The target is a serine hydrolase from Gammaproteobacteria; the sequence shown may be only one domain of it.

Target sequence: MTRGVAKRVLMIWLLAAGYHSTAAQVPLQDLSHELMVGQHPGIEAMVIHQQGRVVTAAVSFGIDEELPDLRSVTKSVTALLVGIALDQGSLRSVDQPVAELLPAYARAFERDPRKTRITIADLLTMRSGLDCDDWNPKSPGHEDKMYRKRDWVRFWISQALVSEPGSRFSYCTGNAIALGLIIKQATGRSVDEFAAVELFEPLGIHTARWARWNRGREIDSGGHLRLHPESLARIGDLVGAAGQYSDKQLISSSWIDQMTQIRTSIPGMSQSYGYLWWLDQTTRPELPKTRLLMAWGNGGSYLFVLPELQASVAFVGNRYNRPDAREPMLWMRDRILPALAPTTDSDR

Starting binder, a 92-residue minibinder: MDEQAKDLLFRFFRRLFRIMMRMFELFEEYEENGGGDDDDDDFRRFARKMFEYMDEFQFAKRVFFSFMEDYGIDFEEMFKFIDEHFDDDDFE

In silico complex, binder last:
């Protein structure tokens, strides 16, 4: 096909598609404009869905269209996979001891039998009791030290037990890595295969790349999942619809409810923690009470889910450990939520 | 259209065009290798790559339409600009 013919074909196709795909939503034009002209170079993309429609999709000026690394947003996807495994009966309960599902690490549990009290819920709530704190660079279980090991789960379970399981919040990537092996043990399928079949394909997501460990033999369920921002927004739509997508129940509504209940309050933070999900709500009395469910990644990657507004907001960022990585949080409060919230007389 | 809008329109259209051309080239490569005959591994690799390009194209299309709406660009303006400024040398 000549390039001139191909150009005309594309233009015709865009005409046929465009007038029906963008109707009726008030755009967030100022923020989209700022991104597209490069005013926020640390934020690569923004996608907003509301009521099943694309409100806006913008990419930053000069950004390569590589498949973005979602960092710790990955953990929130792992929580969805735990829910699917529970719905299928492959996992018995979140109260199940993890030792039952980590047979290759039996010696670590033999050396310290107190570790047999660690449950799936303790991993999901970041309360394993192991000496692991990703917010402290000196922590012996810190994720950076784990990444230098061949066997990340052996490193993680080898850490000393320094509090009773379930008693103390400590943000630890190893907890989510262990959940990946737990899912594999329970379902007989690697996390990437399980996710593709049970979550991504039903959402029409065909592009996903998982990082790997142990010489490529195991899937990194704790970080570095790569998805298109549109795909991330669809995952938000699933969560916001209590596990339903296109008239199918992909994840039980009871799991979505359990996953997004406050399990831990964190001193010094307005956000609380559920099962690998951050939880907040609106503080503006003139708006309907609105829950804010968050998958939160280092560098400015976020999935915000607003079930009461039927909205999902995805950001992809690349400013690891920098202040401008937090700008999407401020934009949610100050610019996006006000633009998406209904008025009291919207149908007058 | 101002110059910034013209630059963005050109970039977003070029991105869509490049993805579409990659999908077309992938199909031609598959056909040249005896596509659909008796090699299920070749078809599975083709289908996987094609779906990956379709995902990429879908996102690029949503960005393109959001941009046009935000800037108030209709299809007549877009067609006129692309016809006047987007030629064979711009397909890199």
């Amino acid at each position: 096909m000549t390039r001139g013919v191909a150009k005309r074909v594309l233009m015709i196709w865009l005409l046929a598609a465009g007038y029906h795909s963008t109707a009726a939503q008030v755009p967030l034009q100022d923020l989209s404009h700022e991104l597209m002209v490069g005013q926020h170079p640390g934020i690569e993309a923004m996608v907003i869905h509301q009521q099943g429609r694309v409100v806006t999709a913008a990419v930053s000026f000069g950004i390569d269209e590589e498949l973005p690394d979602l960092r710790s947003v990955t953990k929130s996807v792992t929580a969805l996979l735990v829910g699917i495994a529970l719905d299928q009966g492959s996992l018995r309960s979140v109260d199940q001891p993890v030792a039952e599902l980590l047979p290759a690490y039996a010696r670590a549990f033999e050396r310290d039998p107190r570790k047999t009290r660690i449950t799936i819920a303790d991993l999901l709530t970041m309360r394993s009791g192991l000496d692991c704190d990703d917010w402290n660079p000196k922590s012996p279980g810190h994720e950076d030290k784990m990444y230098r090991k061949r066997d990340w789960v052996r490193f993680w379970i080898s850490q000393a037990l320094v509090s009773e399981p379930g008693s103390r919040f400590s943000y630890c990537t190893g907890n989510a890595i262990a959940l990946g092996l737990i899912i594999k043990q329970a379902t007989g399928r690697s996390v990437d295969e399980f996710a593709a079949v049970e979550l991504f394909e039903p959402l029409g997501i065909h592009t996903a790349r998982w990082a790997r460990w142990n010489r490529g033999r195991e899937i990194d369920s704790g970080g570095h999942l790569r998805l298109h921002p549109e795909s991330l927004a669809r995952i938000g739509d699933l969560v916001g619809a209590a596990g339903q997508y296109s008239d199918k129940q992909l994840i039980s509504s009871s799991w979505i409810d359990q996953m997004t209940q406050i399990r831990t309050s964190i001193p010094g933070m307005s956000q609380s923690y559920g099962y690998l999900w951050w939880l907040d709500q609106t503080t503006r009395p003139e708006l309907p009470k609105t829950r804010l469910l968050m998958a939160w990644g280092n560098g400015g990657s976020y999935l915000f889910v607003l079930p009461e507004l039927q909205a999902s907001v995805a950001f992809v960022g690349n400013r690891y450990n920098r202040p401008d990585a937090r700008e999407p949080m401020l934009w949610m409060r100050d610019r996006i939520l006000p633009a998406l919230a209904p008025t009291t007389d919207s149908d007058r | 259209m101002d110059e910034q809008a013209k630059d963005l329109l050109f970039r977003f259209f070029r991105r869509l065009f490049r993805i579409m051309m990659r999908m077309f080239e992938l199909f031609e490569e598959y056909e040249e290798n005896g596509g659909g005959d008796d090699d299920d591994d070749d078809f599975r690799r083709f289908a996987r790559k094609m779906f990956e390009y379709m995902d990429e194209f879908q996102f690029a299309k949503r960005v393109f339409f959001s941009f046009m709406e935000d800037y108030g660009i209709d299809f007549e303006e877009m067609f006129k600009f692309i016809d006047e400024h987007f030629d064979d040398d711009d397909f890199e």

Every structure and every outcome below comes from a computer model's predictions, and none of it has been tested in the lab.

Step 1. Are phenylalanine 51 to glycine and phenylalanine 59 to valine, made together in the starting design, favourable or unfavourable for binding?

Result: Unfavourable, with binding predicted to be far weaker. Both residues sit on the binder's helix 2. In the starting design, Phe51 rests against the target's His206, while Phe59 covers Val47, Val59, Pro229 and Glu230. With both edits in place, the model no longer settles on a reliable way to dock the binder, so there are no new contacts to interpret. A likely reason is the loss of two large aromatic side chains at once, though the pair can't tell us which loss matters more. The starting design remains the best design so far.

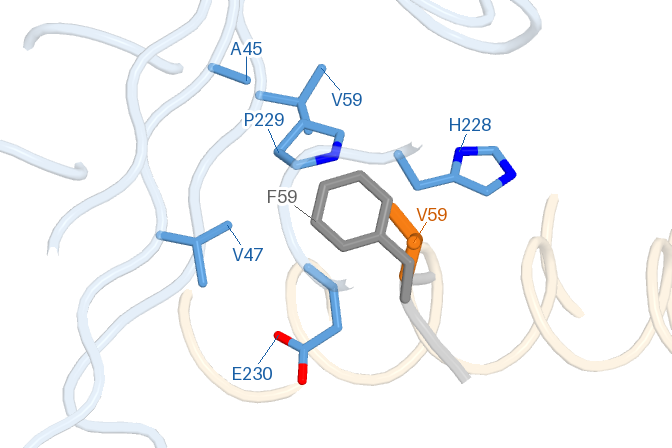
Phenylalanine 59 to valine, with the old side chain in gray, the new one in orange and target residues including Val47, Val59, Pro229 and Glu230 in blue. Here and below, any dashes link polar atoms that lie close in one sampled model; a bond that most other predictions lack is treated as absent in the text.

Step 2. Can the variant with aspartate 55 to asparagine and serine 66 to threonine out-bind the best design so far?

Result: No, it falls a long way short in the predictions. On helix 2, Asp55 hydrogen-bonds to His206 and Thr207 of the target, reaching both their side chains and their backbone. Asn55 keeps only some packing against His206. Further along the helix, Thr66 still hydrogen-bonds to the backbone of Ala57, as Ser66 did, but loses its packing on Thr56 and Ala57. Asparagine is similar in size to aspartate but carries no negative charge, which may be why the hydrogen bonds go. Because the edits came together, the threonine may share the blame. Neither is kept.

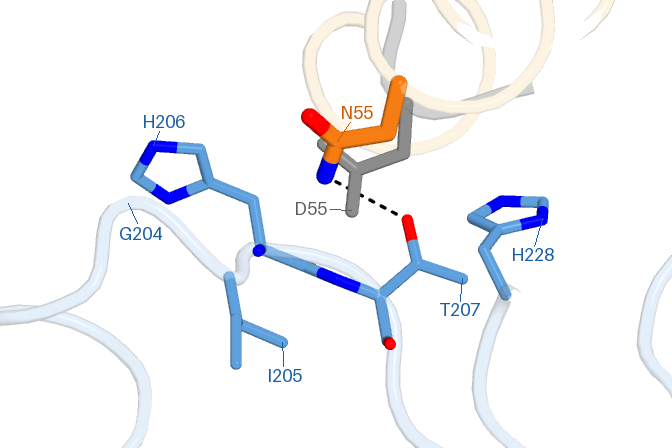
Aspartate 55 to asparagine, beside the target's His206 and Thr207.

Step 3. Would the variant with arginine 62 to glutamine and phenylalanine 65 to leucine bind the target less well than the best design so far?

Result: No, it is predicted to bind about as well. Arg62, on helix 2, packs on Val54 and forms a salt bridge with the target's Glu230, but it also lies near Arg234, which has the same charge. Gln62 keeps the packing and replaces the salt bridge with a hydrogen bond to Glu230. Leu65 still packs on Ala17 and Gly18, losing only Leu14. The losses look modest, perhaps because glutamine stays polar and leucine stays hydrophobic. A tie changes nothing, so the starting design carries on.

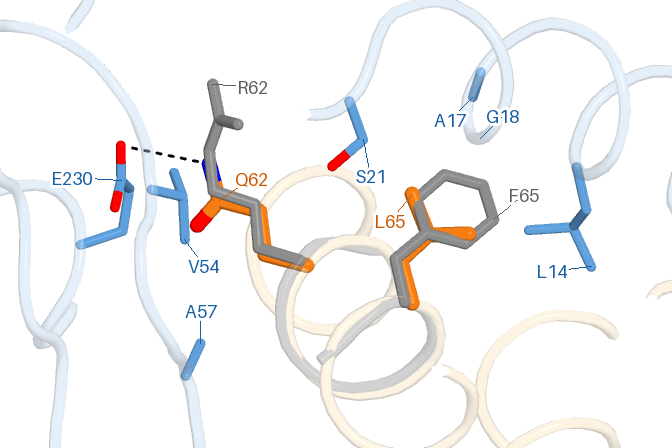
Arginine 62 to glutamine and phenylalanine 65 to leucine, with target residues including Val54, Glu230, Ala17 and Gly18.

Step 4. Is the variant with methionine 20 to arginine and phenylalanine 67 to glutamate a stronger or weaker binder than the best design so far?

Result: Weaker, and by a large predicted margin. Met20, on helix 1, packs on the target's Ala6 and Leu10; Phe67, on helix 2, packs on Met36. Both are greasy contacts, and both edits bring in a charge. The model then loses confidence in how the two proteins fit together, leaving no contacts to compare. Burying charge against hydrophobic neighbours is usually costly, which probably applies here, but the two edits can't be separated. Both are dropped.

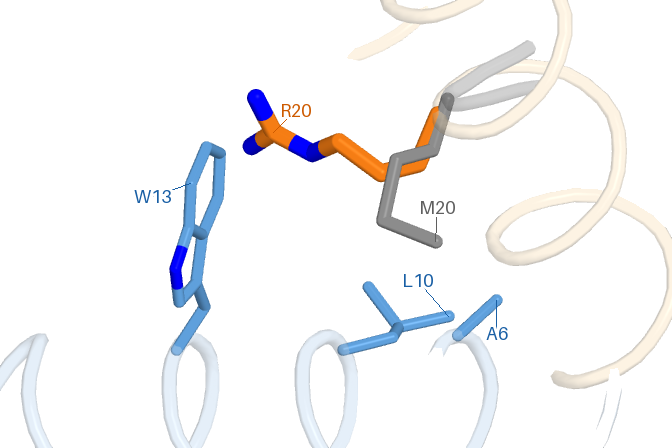
Methionine 20 to arginine, near the target's Ala6, Leu10 and Trp13.

Step 5. Is binding lost with phenylalanine 12 to serine and phenylalanine 67 to tyrosine?

Result: Yes, binding is predicted to decline sharply. Phe12, on helix 1, packs on Met36 and Val59 of the target, whereas Ser12 has no lasting contact there. Tyr67 does rather well on paper: it still packs on Met36 and adds a hydrogen bond to the backbone of Val59. Gln58 also gains a hydrogen bond to Arg234. These additions don't rescue the design. The small, polar serine probably leaves a hydrophobic patch uncovered, although a cost from the tyrosine can't be excluded. The starting design still leads.

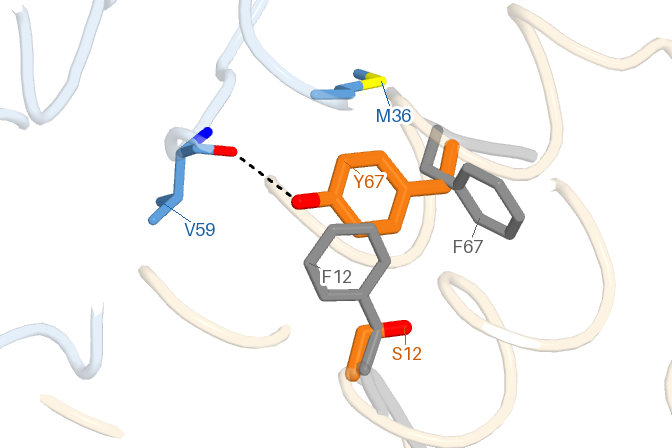
Phenylalanine 12 to serine and phenylalanine 67 to tyrosine, around the target's Met36 and Val59.

Step 6. Good or bad for binding: methionine 20 to valine with phenylalanine 24 to tyrosine?

Result: Neither good nor bad; the prediction is about level. Both positions are on helix 1. The shorter Val20 gives up Ala6 and only grazes Leu10. Tyr24 keeps the packing on the target's Met1 and adds a hydrogen bond to that residue's backbone, while Phe65 picks up packing on Tyr19. Valine is smaller than methionine but still hydrophobic, which may explain why so little is lost. Neither edit is carried forward.

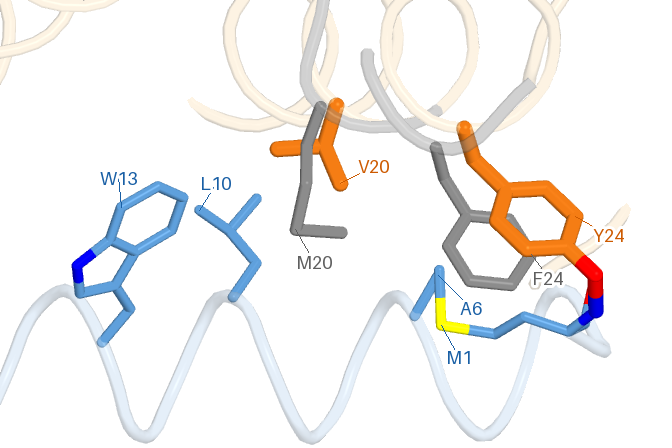
Methionine 20 to valine and phenylalanine 24 to tyrosine, near the target's Met1, Ala6 and Leu10.

Step 7. Are arginine 11 to histidine and aspartate 55 to glutamate favourable or unfavourable for binding?

Result: Unfavourable, with a large predicted loss. His11, on helix 1, still packs on the target's Phe61, as Arg11 did. Glu55 keeps its hydrogen bonds to the backbone of His206 and Thr207 and to the Thr207 side chain, and gains one to Ser231. Yet nearby contacts slip: Phe12 no longer packs on Val59, and Ser66 loses both its packing on Ala57 and its hydrogen bond to that residue's backbone. Glutamate has aspartate's charge but is longer, so it may fit this spot less neatly. That is only an inference, and the histidine could contribute. Both edits are left behind.

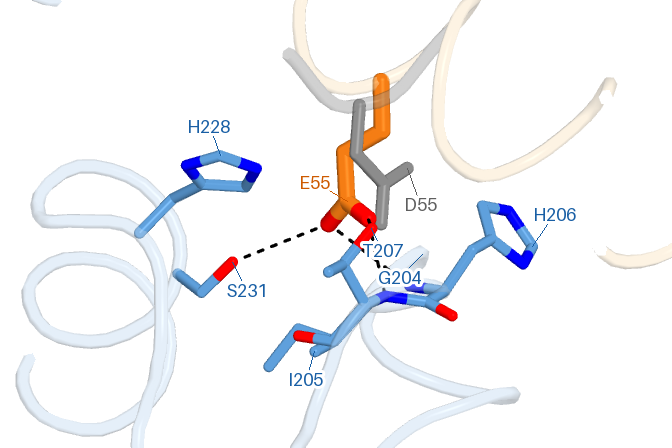
Aspartate 55 to glutamate, with target residues including His206, Thr207 and Ser231.

Step 8. Can the variant with glutamate 52 to glutamine and phenylalanine 67 to isoleucine out-bind the best design so far?

Result: No, it is predicted to fall far short. Glu52, on helix 2, packs on Thr207 and forms a salt bridge with the target's Arg209. Gln52 loses the salt bridge and makes only faint contact with His206 and Thr207. Ile67 continues to pack on Met36. Elsewhere, Phe12 loses Met36, Asp55 loses its hydrogen bond to the His206 side chain, and Glu56 loses His228. Glutamine has no charge to pair with Arg209, a plausible part of the damage, though isoleucine was changed in the same step. The starting design stays in front.

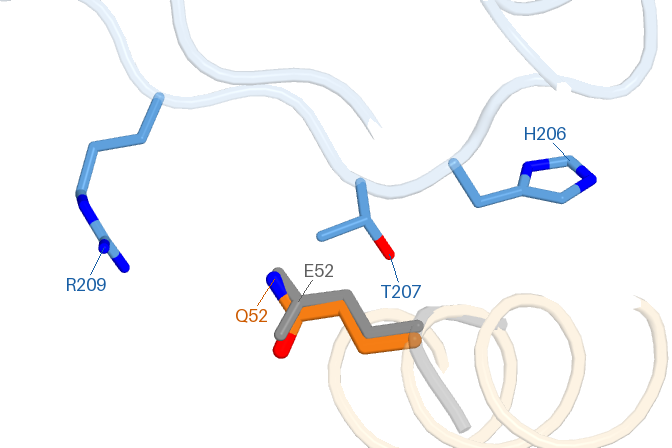
Glutamate 52 to glutamine, beside the target's His206, Thr207 and Arg209.

Step 9. Would the variant with glutamate 56 to asparagine and phenylalanine 59 to leucine bind the target less well than the best design so far?

Result: Yes, much less well, according to the model. On helix 2, Asn56 swaps packing on His228 for a hydrogen bond to it. Leu59 still touches Val47 and Glu230 and gains Val54 and Ala57, but gives up Val59 and Pro229. The contacts of helix 1 also change: Gln4 and Asp7 now hydrogen-bond to the target's Asp30 and His33 respectively, while Gln4, Leu8 and Arg11 lose their packing on Val37, Met36 and Phe61. Leucine is hydrophobic but not aromatic, which may matter at position 59, although the asparagine muddies the reading. Neither edit is adopted.

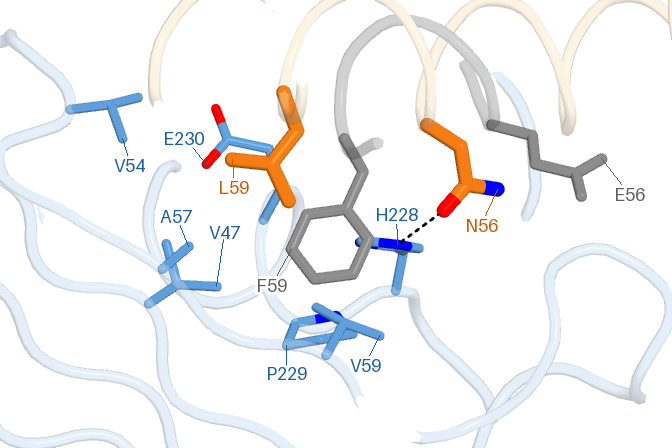
Glutamate 56 to asparagine and phenylalanine 59 to leucine, with target residues including Val47, His228, Pro229 and Glu230.

Step 10. Is the variant with phenylalanine 51 to leucine and aspartate 70 to alanine a stronger or weaker binder than the best design so far?

Result: Stronger, by a clear predicted margin. Leu51 keeps the packing on the target's His206. Ala70, also on helix 2, only brushes Gln29 and Met36, where Asp70 had packed on Gln29. Nearby, Tyr71 gains packing on His33. That gain may help, but the contacts don't fully explain the improvement or say which edit drives it. Both edits are carried forward, and this becomes the best design so far.

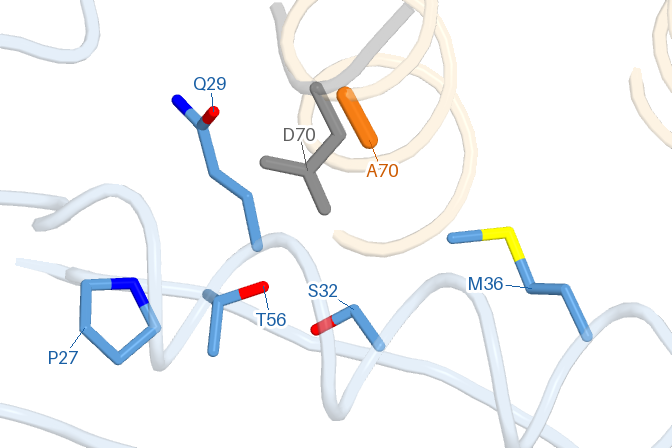
Aspartate 70 to alanine, with target residues including Gln29 and Met36.

Step 11. Is binding lost with leucine 51 to asparagine and glutamate 52 to histidine?

Result: Yes, a steep decline is predicted. Asn51 still packs on His206. His52 keeps its packing on Thr207 and hydrogen-bonds to that residue and to the backbone of His206, so the immediate contacts look respectable. The losses lie elsewhere: Arg11 leaves Phe61, Asp55 loses its hydrogen bond to the His206 side chain, and the backbone of Asp88 loses its hydrogen bond to Arg3. Giving up the negative charge of Glu52 near the target's Arg209 is one possible cause; putting a polar side chain at 51 is another change in the mix. Leu51 and Glu52 stay.

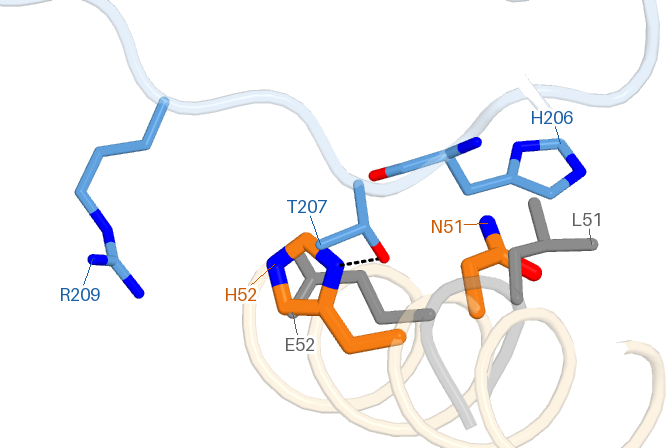
Leucine 51 to asparagine and glutamate 52 to histidine, beside the target's His206, Thr207 and Arg209.

Step 12. Good or bad for binding: phenylalanine 59 to tyrosine with arginine 62 to isoleucine?

Result: Good, with a clear predicted gain. Tyr59 keeps Pro229 and Glu230 and adds His228, while letting go of Val47, Val59 and Glu65. In the best design so far, Arg62 packs only on Val54; Ile62 packs on Val54, Ala57 and Glu230. One small loss is Val63's packing on Ala58. An uncharged, hydrophobic side chain plausibly suits Val54 and Ala57 better than arginine, but the pair doesn't show how much each edit gives. Both join leucine 51 and alanine 70 in the new best design so far.

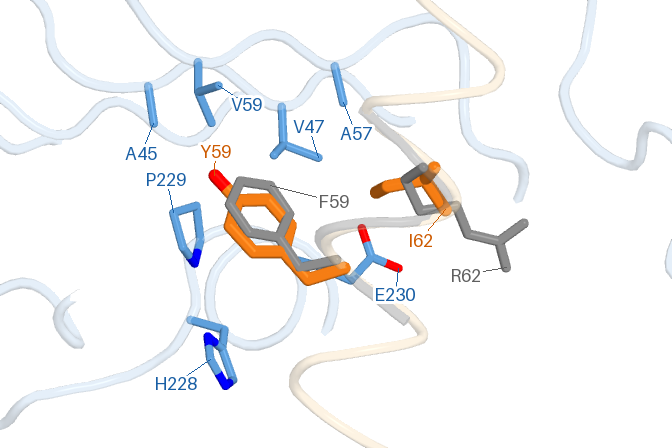
Phenylalanine 59 to tyrosine and arginine 62 to isoleucine, with target residues including Ala57, His228, Pro229 and Glu230.

Step 13. Are phenylalanine 24 to leucine and glutamate 69 to glutamine favourable or unfavourable for binding?

Result: Neither; the pair looks neutral in the predictions. Leu24, on helix 1, loses Trp13 and hardly reaches Met1. On helix 2, Glu69 hydrogen-bonds to Tyr19 and to the backbone of Ala24, and packs on Ala23; Gln69 has just one hydrogen bond, to the backbone of Thr22. Met20 also loses Trp13, and Tyr71 its hydrogen bond to His33, while Lys61 gains packing on Trp13. The contacts alone would suggest a loss, so they don't explain the tie. The best design so far is unchanged.

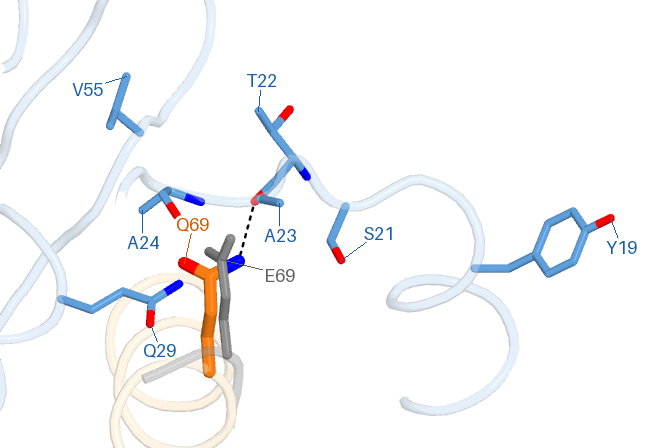
Glutamate 69 to glutamine, with target residues including Tyr19, Thr22, Ala23 and Ala24.

Step 14. Can the variant with phenylalanine 67 to methionine and phenylalanine 79 to leucine out-bind the best design so far?

Result: No, it is predicted to tie. Met67 still packs on the target's Met36. Leu79, on helix 3, keeps Met11 but loses Leu15, and neighbouring Phe75 loses Leu14. Both replacements are hydrophobic, which probably softens the effect. Neither is carried forward.

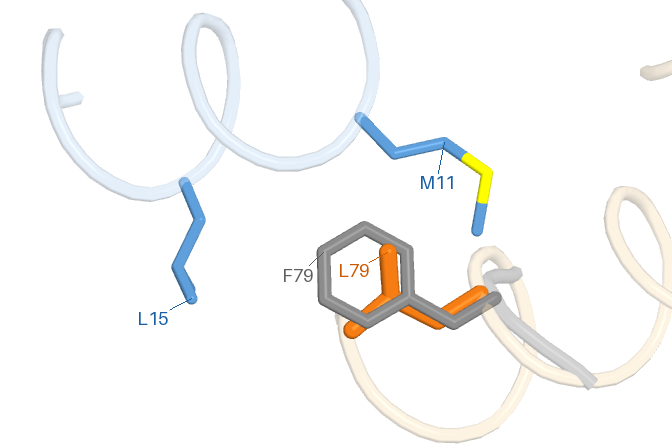
Phenylalanine 79 to leucine, near the target's Met11 and Leu15.

The overall best is therefore the design from step 12, which carries leucine 51, tyrosine 59, isoleucine 62 and alanine 70 and is predicted to bind better than the starting design.

Final binder sequence: MDEQAKDLLFRFFRRLFRIMMRMFELFEEYEENGGGDDDDDDFRRFARKMLEYMDEFQYAKIVFFSFMEAYGIDFEEMFKFIDEHFDDDDFE

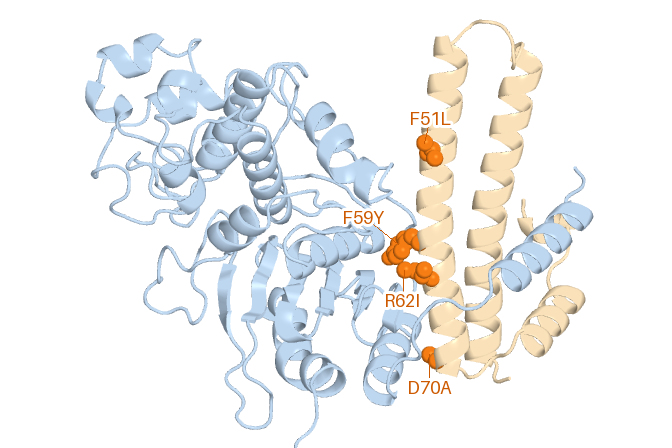
The whole final complex, with the target in pale blue, the binder in pale orange and the side chains that differ from the start as orange spheres.

What does this target want from a binder? The predictions favor a broad hydrophobic face with a few well-placed acids. On helix 1, Phe12 covers Met36 and Val59, and the one edit there, to serine, came with a large loss. Position 20 faces Ala6 and Leu10: valine was tolerated, while arginine appeared in a failed pair. Position 24 accepted tyrosine or leucine without clear change.

On helix 2, position 51 favors a hydrophobic side chain: leucine was part of a gain, while glycine and asparagine were in losing pairs. Position 59 seems to want an aromatic one, since tyrosine was part of a gain and valine and leucine were not. Isoleucine looks well suited to position 62, where glutamine came out level. At 67, methionine held steady; glutamate, tyrosine and isoleucine all sat in losing pairs, so their own effects remain uncertain.

The acids deserve the most care. Asp55 serves His206 and Thr207, and neither asparagine nor glutamate replaced it successfully. Glu52 sits near Arg209, and both glutamine and histidine accompanied large losses. Every one of these edits had a partner, so the safest reading is to keep both acids, avoid placing charge against the hydrophobic patches, and test single edits before blaming any one residue.